# Redesign of a two-helix minibinder against a signal recognition particle protein from Hyphomicrobiales

The surface covered by the binder is helical and chemically mixed. Two neighbouring phenylalanines give it a greasy centre, a cluster of glutamates makes one side acidic, and asparagine, threonine, serine and two arginines supply polar and basic points around them. The target is a signal recognition particle protein from Hyphomicrobiales, and the sequence used may be only one of its domains. The binder is an 80-residue minibinder that meets this surface with two helices, called here the first and the second. All structures and all effects on binding were computed; they are presumably reasonable guesses, not measured results.

Target sequence: MNRILAIGLCLLASGPALAWDEAQRNTLARSLATLLASEAACELSYSQDAIRLFIDKQVPANDMQFPTELTNSLFFRAEELKEMSASQKTAHCHQIERIARSYSFIK

Starting design: DPLLEEILAAVEEALRNIFLDIMNPLVGELEEEARERGEEASKEDIQAIQRALLSEYRKVLKEVKKEVREEYAEVQAALA

Folding the sequences together gives this model.
Amino acid sequence: MNRILAIGLCLLASGPALAWDEAQRNTLARSLATLLASEAACELSYSQDAIRLFIDKQVPANDMQFPTELTNSLFFRAEELKEMSASQKTAHCHQIERIARSYSFIK
Amino acid sequence: DPLLEEILAAVEEALRNIFLDIMNPLVGELEEEARERGEEASKEDIQAIQRALLSEYRKVLKEVKKEVREEYAEVQAALA
């Protein structure tokens, strides 16, 4: 019986941390990498404060795997963006502007 | 063809995620081992992993895109 109470207490103590897992970390890091790699490719200029606030709000301070995910994703996306055709670049950058604006990276 | 381009983009994203799922633990292991020694991980070792996996990704992606285009063409012909 004491083990059931201990398990219940552990679950309650895990509050907001339960919303952050490996899948969410990877999705966020990969989405952010696309936006960041597209800054130069799409001739945008992001607010560095907005980027920092986005990361501070979304990423737990103790997640040491997020920087690795972000860096590797940036490497992939930067290489892929160099290979886009003009039409692919136009469509991609159109969406990037909309997403960046929704995150307040640009006005 | 907008539908085909949407399908190919989804395939590219899925395959990229598979290769990142392979790459991240390998790079993370190097970074952790260096941290246990009080050092930074070798940039050359990290870049070797990154470039090898990117190269393999490009090869596989070309093959998968070719297959998707062929299957899409077969479906379009069947609908005509």

On the target, the greasy centre is Phe75 and Phe76, the acidic side is Glu79, Glu80 and Glu83, and the arginines are Arg30 and Arg77. Each design below was compared with the parent, meaning the best design up to that point.

## 1. Replacements at Arg16, Asp21 and Arg51

The first design carried leucine in place of Arg16, proline in place of Asp21 and tyrosine in place of Arg51. In the parent, Arg16 on the first helix lay against the target's Phe76, Arg77 and Glu80 and formed a salt bridge with Glu80, despite the like charge of Arg77 nearby. Asp21, on the same helix, formed a salt bridge with the target's Arg30, and Arg51 on the second helix made only slight contact with Phe75. The modified binder was likely a much poorer binder than the parent, which was retained. No reliable placement on the target was predicted. Leucine and proline carry no charge, so the loss of both salt bridges may have contributed, but the three replacements cannot be separated.

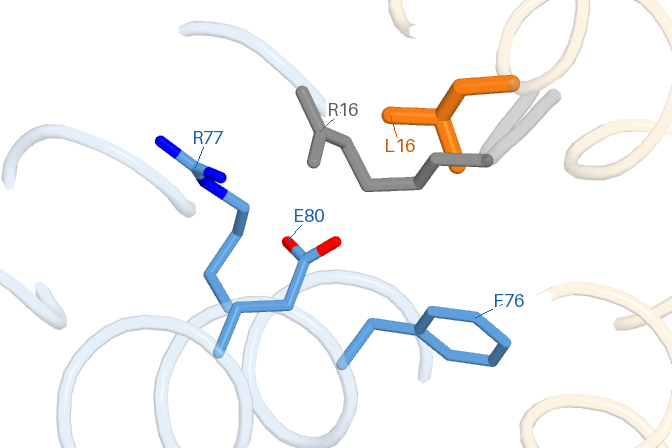
Leucine in place of Arg16, laid onto the earlier design's pose, with the target's Phe76, Arg77 and Glu80; the old side chain is gray, the new one orange and the target's residues blue. Only one of the repeated predictions is pictured each time, with dashes for its possible hydrogen bonds; the text goes by what most predictions agree on, which may be fewer bonds.

## 2. Replacements at Asn24, Val27, Leu53 and Tyr57

It was through aspartate in place of Asn24, isoleucine in place of Val27, arginine in place of Leu53 and tryptophan in place of Tyr57 that the binder was next modified. Asn24 had hydrogen-bonded to the target's Glu69 and Asn72, and Val27 had rested on Thr68, both from the first helix. On the second, Leu53 had grazed Phe76, while Tyr57 had covered Phe76 and Glu80 and hydrogen-bonded to Glu80. The predicted affinity for the target fell sharply, and the parent was kept. The computed complex was too uncertain to assign new contacts. Aspartate would bring a negative charge towards Glu69, a plausible penalty, though any of the other replacements could have shared in the loss.

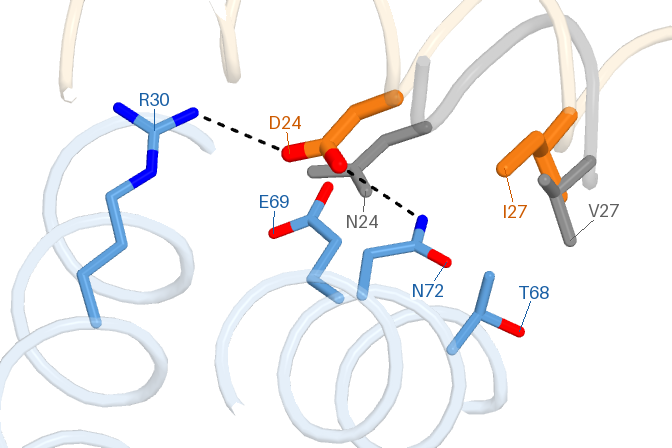
Aspartate in place of Asn24 and isoleucine in place of Val27, with the target's Arg30, Thr68, Glu69 and Asn72.

## 3. Replacement at Ala52

This design had glycine in place of Ala52, a second-helix residue with no lasting contact with the target. Our calculations indicated that the replacement was about neutral toward complex formation with the target, and the parent was left unchanged. Glycine made no lasting contact either, which is in keeping with a position that takes little direct part in the interface.

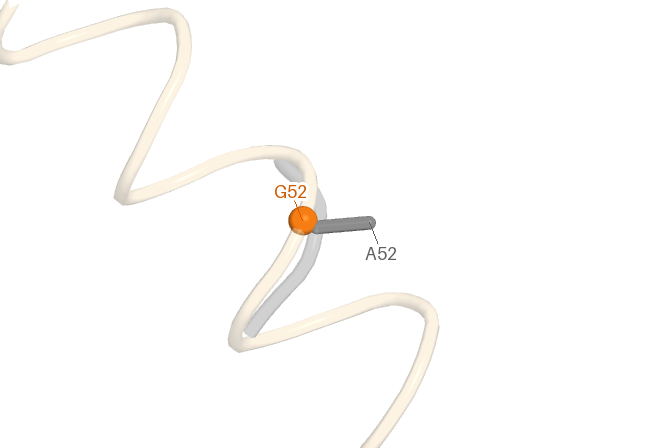
Glycine in place of Ala52, with no target residue close enough to be drawn.

## 4. Replacements at Phe19, Leu26, Gln47 and Ser55

Tyrosine in place of Phe19, glutamine in place of Leu26, leucine in place of Gln47 and lysine in place of Ser55 were introduced together. Phe19, on the first helix, had lain against the target's Phe76. Leu26 on that helix, and Gln47 and Ser55 on the second, had no steady contact with the target. The modified binder was likely a better binder than the parent, and all four replacements were carried forward. Tyr19 stayed against Phe76, and Leu47 now rested on Phe75; Gln26 and Lys55 still touched nothing consistently. The new greasy contact at Phe75 may have helped, but the design did not isolate it.

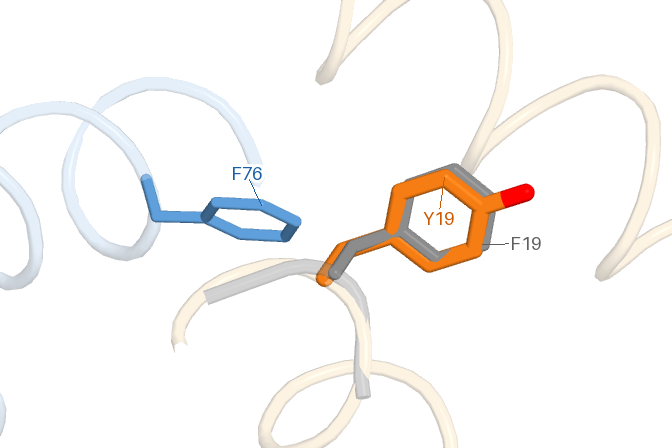
Tyrosine in place of Phe19, with the old binder laid onto the new pose, and the target's Phe76.

## 5. Replacements at Ile7, Glu12, Asn24 and Tyr57

The binder was next modified through phenylalanine in place of Ile7, aspartate in place of Glu12, aspartate in place of Asn24 and valine in place of Tyr57. Ile7 had no steady partner on the target, while Glu12, also on the first helix, sat near the like-charged Glu80. Asn24 still hydrogen-bonded to the target's Glu69 and Asn72, and Tyr57 to Glu80 while covering Phe76. The predicted affinity dropped steeply, and the parent stood. No dependable pose emerged. Valine is smaller than tyrosine and has no ring to cover Phe76, and aspartate again placed a negative charge near Glu69; either could have contributed.

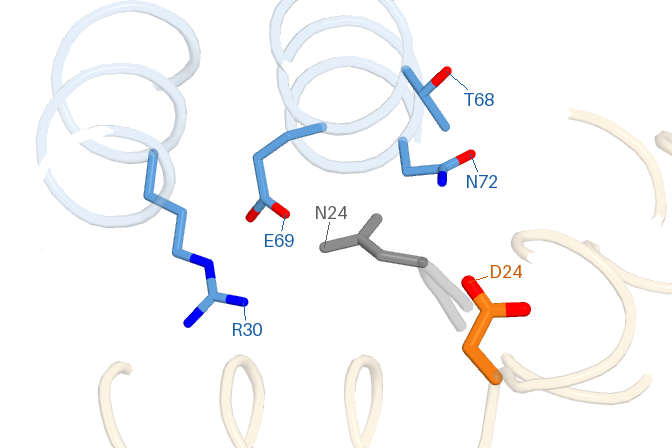
Aspartate in place of Asn24, laid onto the earlier design's pose, with the target's Arg30, Thr68, Glu69 and Asn72.

## 6. Replacements at Arg16, Leu20, Glu31 and Glu71

This design combined asparagine in place of Arg16, phenylalanine in place of Leu20, isoleucine in place of Glu31 and aspartate in place of Glu71. Arg16 held its salt bridge with the target's Glu80. Leu20, further along the first helix, nestled among Arg30, Asn72, Ser73 and Phe76, and Glu31 near that helix's end hydrogen-bonded to Thr68. Glu71 on the second helix was not in steady contact. Our calculations indicated that the set strongly disfavored complex formation with the target, so the parent remained. The binder could not be placed with confidence. Asparagine is uncharged and cannot replace the salt bridge to Glu80, which may be part of the reason.

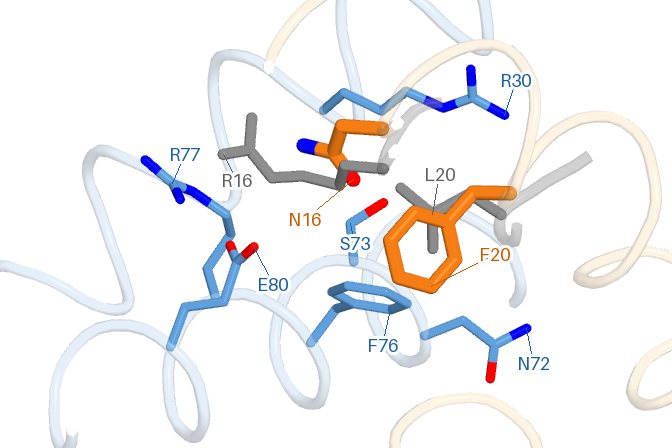
Phenylalanine in place of Leu20 and asparagine in place of Arg16, laid onto the earlier design's pose, with the target's Arg30, Asn72, Ser73, Phe76, Arg77 and Glu80.

## 7. Replacements at Ala14, Val27, Arg51 and Glu74

Serine in place of Ala14, proline in place of Val27, glutamate in place of Arg51 and lysine in place of Glu74 made up the next design. Val27 lay against the target's Thr68 and Asn72, and Arg51 skimmed Phe75. Ala14 on the first helix and Glu74 on the second had no steady target contact. The result was likely a far poorer binder than the parent, which was retained. The predicted arrangement was not trustworthy enough to read contacts from. Proline commonly disrupts helices, and Val27 lies within one, so it is a reasonable suspect, though not an isolated one.

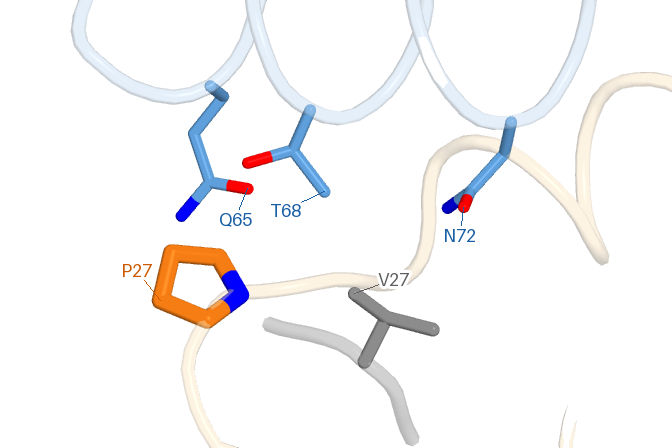
Proline in place of Val27, laid onto the earlier design's pose, with the target's Gln65, Thr68 and Asn72.

## 8. Replacements at Arg16, Leu20, Glu31 and Tyr57

It was through histidine in place of Arg16, glutamine in place of Leu20, arginine in place of Glu31 and tryptophan in place of Tyr57 that the binder was modified here. The old residues supplied, in turn, the salt bridge to the target's Glu80, greasy contact with Phe76 and its neighbours, a hydrogen bond to Thr68, and cover over Phe76 with a hydrogen bond to Glu80. The predicted affinity fell heavily, and the parent was unchanged. No settled complex was predicted. Glutamine is more polar than leucine and suits a greasy contact less well, but with four contact residues altered at once the loss cannot be apportioned.

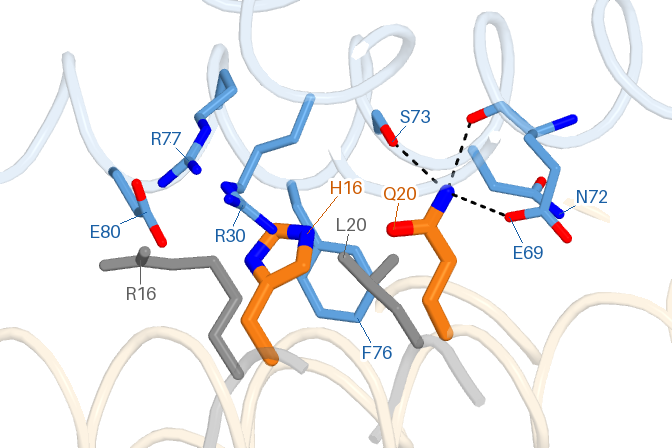
Glutamine in place of Leu20 and histidine in place of Arg16, with the target's Arg30, Glu69, Asn72, Ser73, Phe76, Arg77 and Glu80.

## 9. Replacement at Arg16

Tyrosine in place of Arg16 was the only replacement in this design. Arg16 lay against the target's Phe76, Arg77 and Glu80, with its salt bridge to Glu80. Our calculations indicated that the replacement strongly disfavored complex formation with the target, and the parent was kept. Confidence in the pose was lost through this position alone. Tyrosine offers an aromatic ring but no positive charge, which suggests that the charge facing Glu80 matters here.

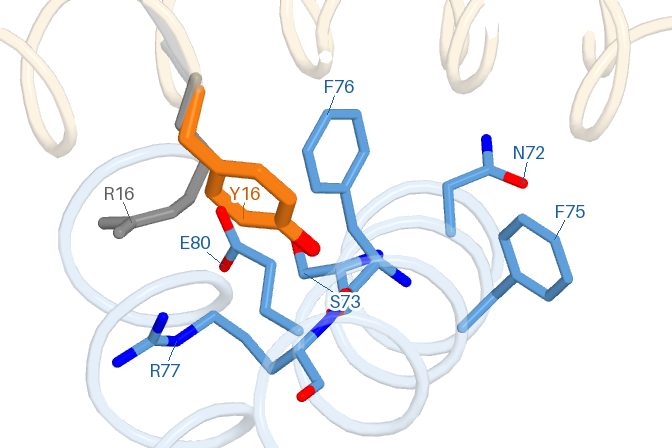
Tyrosine in place of Arg16, laid onto the earlier design's pose, with the target's Asn72, Ser73, Phe75, Phe76, Arg77 and Glu80.

## 10. Replacements at Asp21, Glu31 and Arg51

The next design bore tyrosine in place of Asp21, threonine in place of Glu31 and phenylalanine in place of Arg51. Asp21 formed the salt bridge with the target's Arg30, Glu31 hydrogen-bonded to Thr68 and lay against it, and Arg51 was only marginally in contact with Phe75. This was likely a much poorer binder than the parent, which stayed in place. The model gave no firm binding arrangement. Tyrosine lacks the negative charge that had paired with Arg30, a probable but unisolated cause.

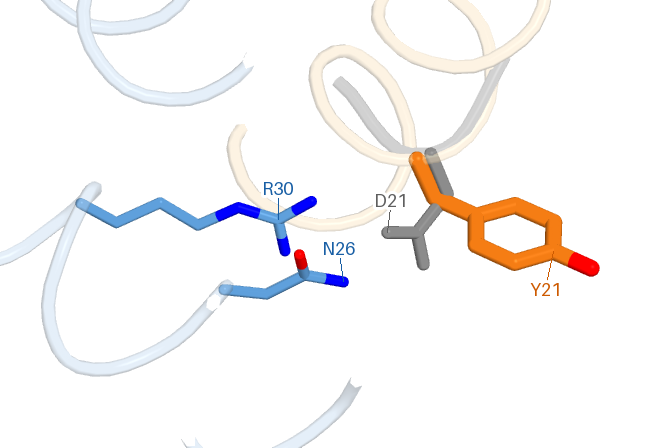
Tyrosine in place of Asp21, laid onto the earlier design's pose, with the target's Asn26 and Arg30.

## 11. Replacement at Glu12

The binder was modified only through glutamine in place of Glu12, the first-helix residue whose negative charge lay close to that of the target's Glu80. Its predicted affinity for the target rose, and the replacement was carried forward. Gln12 hydrogen-bonded to Glu80, and Asn17 of the binder now also rested on Arg30. Removing the like charge while keeping a polar side chain probably accounts for the gain.

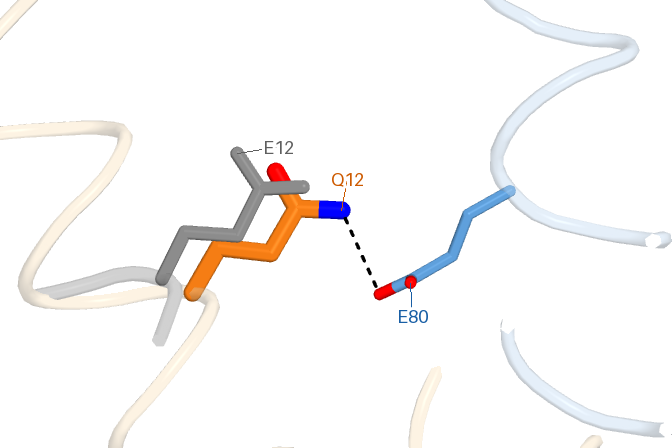
Glutamine in place of Glu12, with the target's Glu80.

## 12. Replacement at Asn17

Glutamine in place of Asn17 was tested alone. Asn17, on the first helix, hydrogen-bonded to the target's Arg30 and lay against it. Our calculations indicated that the replacement strongly disfavored complex formation with the target, and the parent was retained. Yet Gln17 kept both contacts with Arg30. The contacts therefore do not explain the result; glutamine is longer than asparagine, but whether its size was the cause remains open.

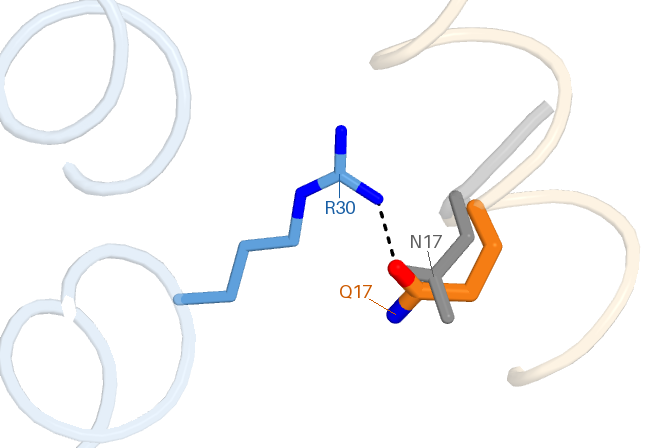
Glutamine in place of Asn17, with the target's Arg30.

## 13. Replacements at Met23, Gly28, Glu31 and Gln50

This design held leucine in place of Met23, glutamine in place of Gly28, histidine in place of Glu31 and tyrosine in place of Gln50. Met23 lay against the target's Asn72 and Phe76, Gly28 brushed Thr68, and Glu31 hydrogen-bonded to Thr68. On the second helix, Gln50 hydrogen-bonded to Asn72 and rested on Phe75. It was likely a far poorer binder than the parent, which was not replaced. Leu23 kept its contacts, Gln28 gained a hydrogen bond to Gln65, and Tyr50 kept its hydrogen bond and contact with Phe75 while also resting on Asn72. His31, however, lost Thr68, and Arg16, Asn24 and Val27 each lost some contact. The weakened first-helix interface may explain the fall, without showing which replacement caused it.

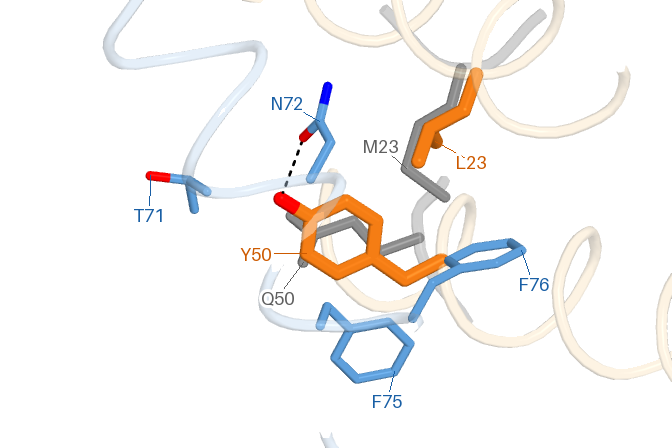
Tyrosine in place of Gln50 and leucine in place of Met23, with the target's Thr71, Asn72, Phe75 and Phe76.

## 14. Replacements at Gln50, Leu54 and Tyr57

Arginine in place of Gln50, valine in place of Leu54 and phenylalanine in place of Tyr57 together modified the second helix. Gln50 hydrogen-bonded to the target's Asn72 and touched Phe75; Leu54 lay against Phe75, Phe76 and Glu79; Tyr57 covered Phe76 and Glu80 and hydrogen-bonded to Glu80. The predicted affinity rose, and all three replacements were carried forward. Arg50 and Val54 kept the contacts of their predecessors, while Phe57 kept its packing but lost the hydrogen bond. Elsewhere, the binder's Arg58 gained a hydrogen bond to the backbone of Glu79, and Val27 and Leu47 gained contacts with Asn72 and Phe75, although Asn17 no longer rested on Arg30. These gains may outweigh the lost hydrogen bond, but no single replacement can be credited.

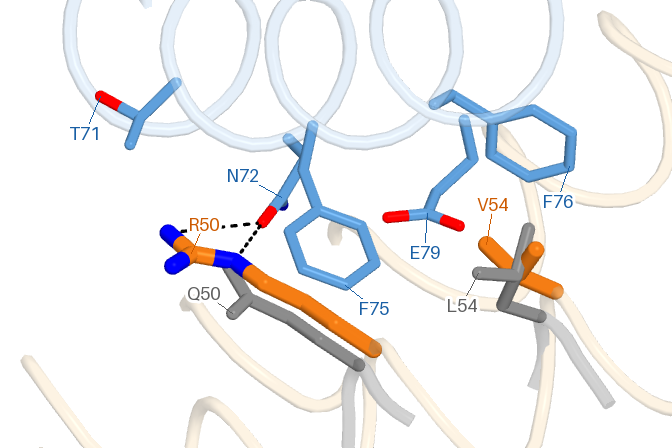
Valine in place of Leu54 and arginine in place of Gln50, with the target's Thr71, Asn72, Phe75, Phe76 and Glu79.

## 15. Replacements at Asn17, Asn24, Arg50 and Phe57

Glutamine in place of Asn17, tyrosine in place of Asn24, serine in place of Arg50 and valine in place of Phe57 were combined next. Asn17 hydrogen-bonded to the target's Arg30, Asn24 to Glu69 and Asn72, and Arg50 to Asn72, while Phe57 covered Phe76 and Glu80. Our calculations indicated that the set strongly disfavored complex formation with the target, leaving the parent as it was. No pose could be relied upon. Glutamine at position 17 had already been unfavorable alone, so it may have contributed; the other three remain unresolved.

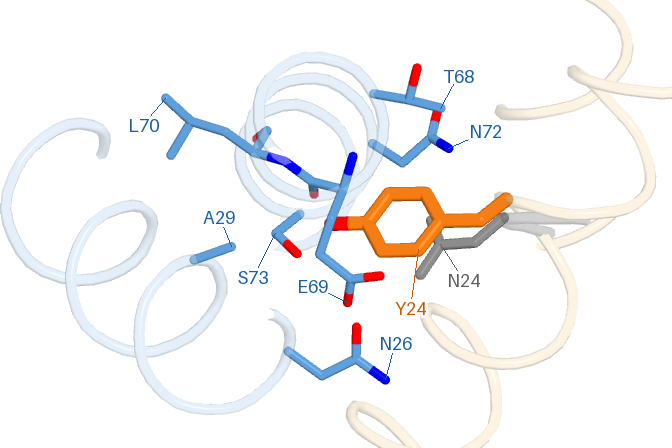
Tyrosine in place of Asn24, laid onto the earlier design's pose, with the target's Asn26, Ala29, Thr68, Glu69, Leu70, Asn72 and Ser73.

## 16. Replacements at Arg50, Arg51 and Phe57

This design carried glutamine in place of Arg50, lysine in place of Arg51 and tyrosine in place of Phe57. Arg50 hydrogen-bonded to the target's Asn72 and rested on Phe75, Arg51 made slight contact with Phe75, and Phe57 covered Phe76 and Glu80. It was likely a poorer binder than the parent, which was retained. All of these contacts survived, and Tyr57 even added a hydrogen bond to Glu80. The listed contacts thus do not account for the decline, and that extra hydrogen bond was evidently not enough to prevent it.

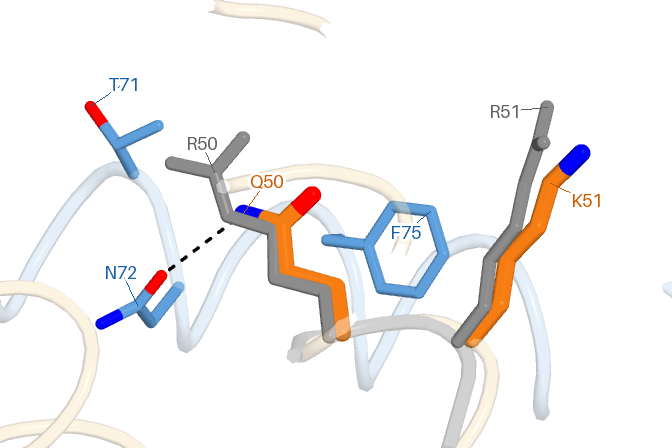
Glutamine in place of Arg50 and lysine in place of Arg51, with the target's Thr71, Asn72 and Phe75.

## 17. Replacements at Gln12, Leu20, Asp21 and Phe57

It was through proline in place of Gln12, asparagine in place of Leu20, asparagine in place of Asp21 and methionine in place of Phe57 that the binder was modified. Gln12 hydrogen-bonded to the target's Glu80, Leu20 lay among Arg30, Asn72, Ser73 and Phe76, Asp21 formed the salt bridge with Arg30, and Phe57 covered Phe76 and Glu80. The predicted affinity fell sharply, and the parent was kept. No credible complex was obtained. Asparagine is neutral and cannot maintain the salt bridge of Asp21, one likely contribution among several.

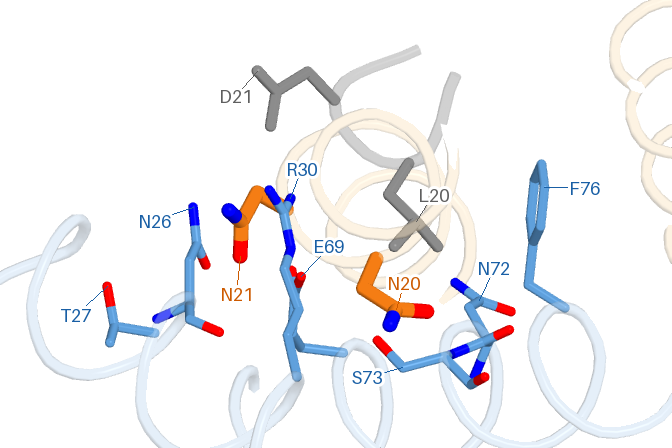
Asparagine in place of Leu20 and of Asp21, laid onto the earlier design's pose, with the target's Asn26, Thr27, Arg30, Glu69, Asn72, Ser73 and Phe76.

## The final design and what the target wants

The best design overall was the one reached with Arg50, Val54 and Phe57, which also carried Gln12, Tyr19, Gln26, Leu47 and Lys55. It was predicted to bind far better than the starting design.

Final design: DPLLEEILAAVQEALRNIYLDIMNPQVGELEEEARERGEEASKEDILAIRRALVKEFRKVLKEVKKEVREEYAEVQAALA

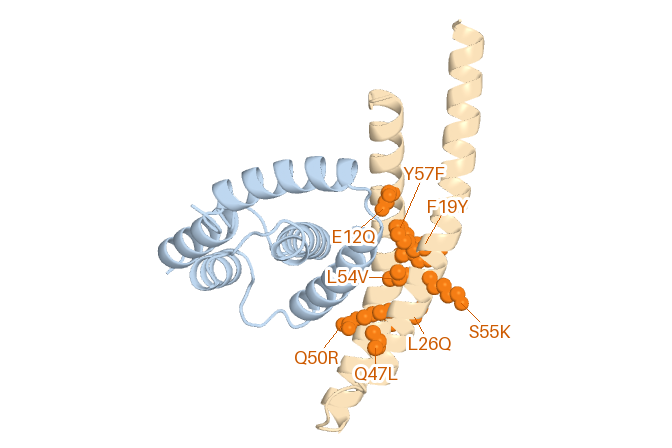
The whole final complex, with the target in pale blue, the binder in pale orange and the side chains that differ from the start as orange spheres.

The predictions favor a binder that matches the mixed character of this surface. The clearest lessons come from single replacements. Position 16 wants arginine, facing the target's Glu80: tyrosine failed there alone, and leucine, asparagine and histidine failed in combinations. Position 12, near the same glutamate, favors neutral, polar glutamine over glutamate. Position 17 favors asparagine over glutamine, for reasons the contacts do not reveal.

Other lessons are more tentative, because the replacements came in groups. Aspartate at position 21, paired with Arg30, and leucine at position 20, beside Phe76, were never replaced without a large predicted loss. The same holds for Asn24, which hydrogen-bonds to Glu69 and Asn72, and for Val27 and Glu31 near Thr68. On the second helix, the best design met Phe75 and Phe76 with Leu47, Val54 and Phe57, and placed Arg50 by Asn72 and Phe75. Phenylalanine at position 57 appeared in the best design, whereas tryptophan, valine and methionine appeared only in poor combinations.

What the predictions advise against is negative charge near the target's glutamates, loss of the charges that pair with Glu80 and Arg30, and proline within the contacting helices. They also caution against judging a replacement by its contacts alone, since some designs kept nearly all of them and were still predicted to bind less well.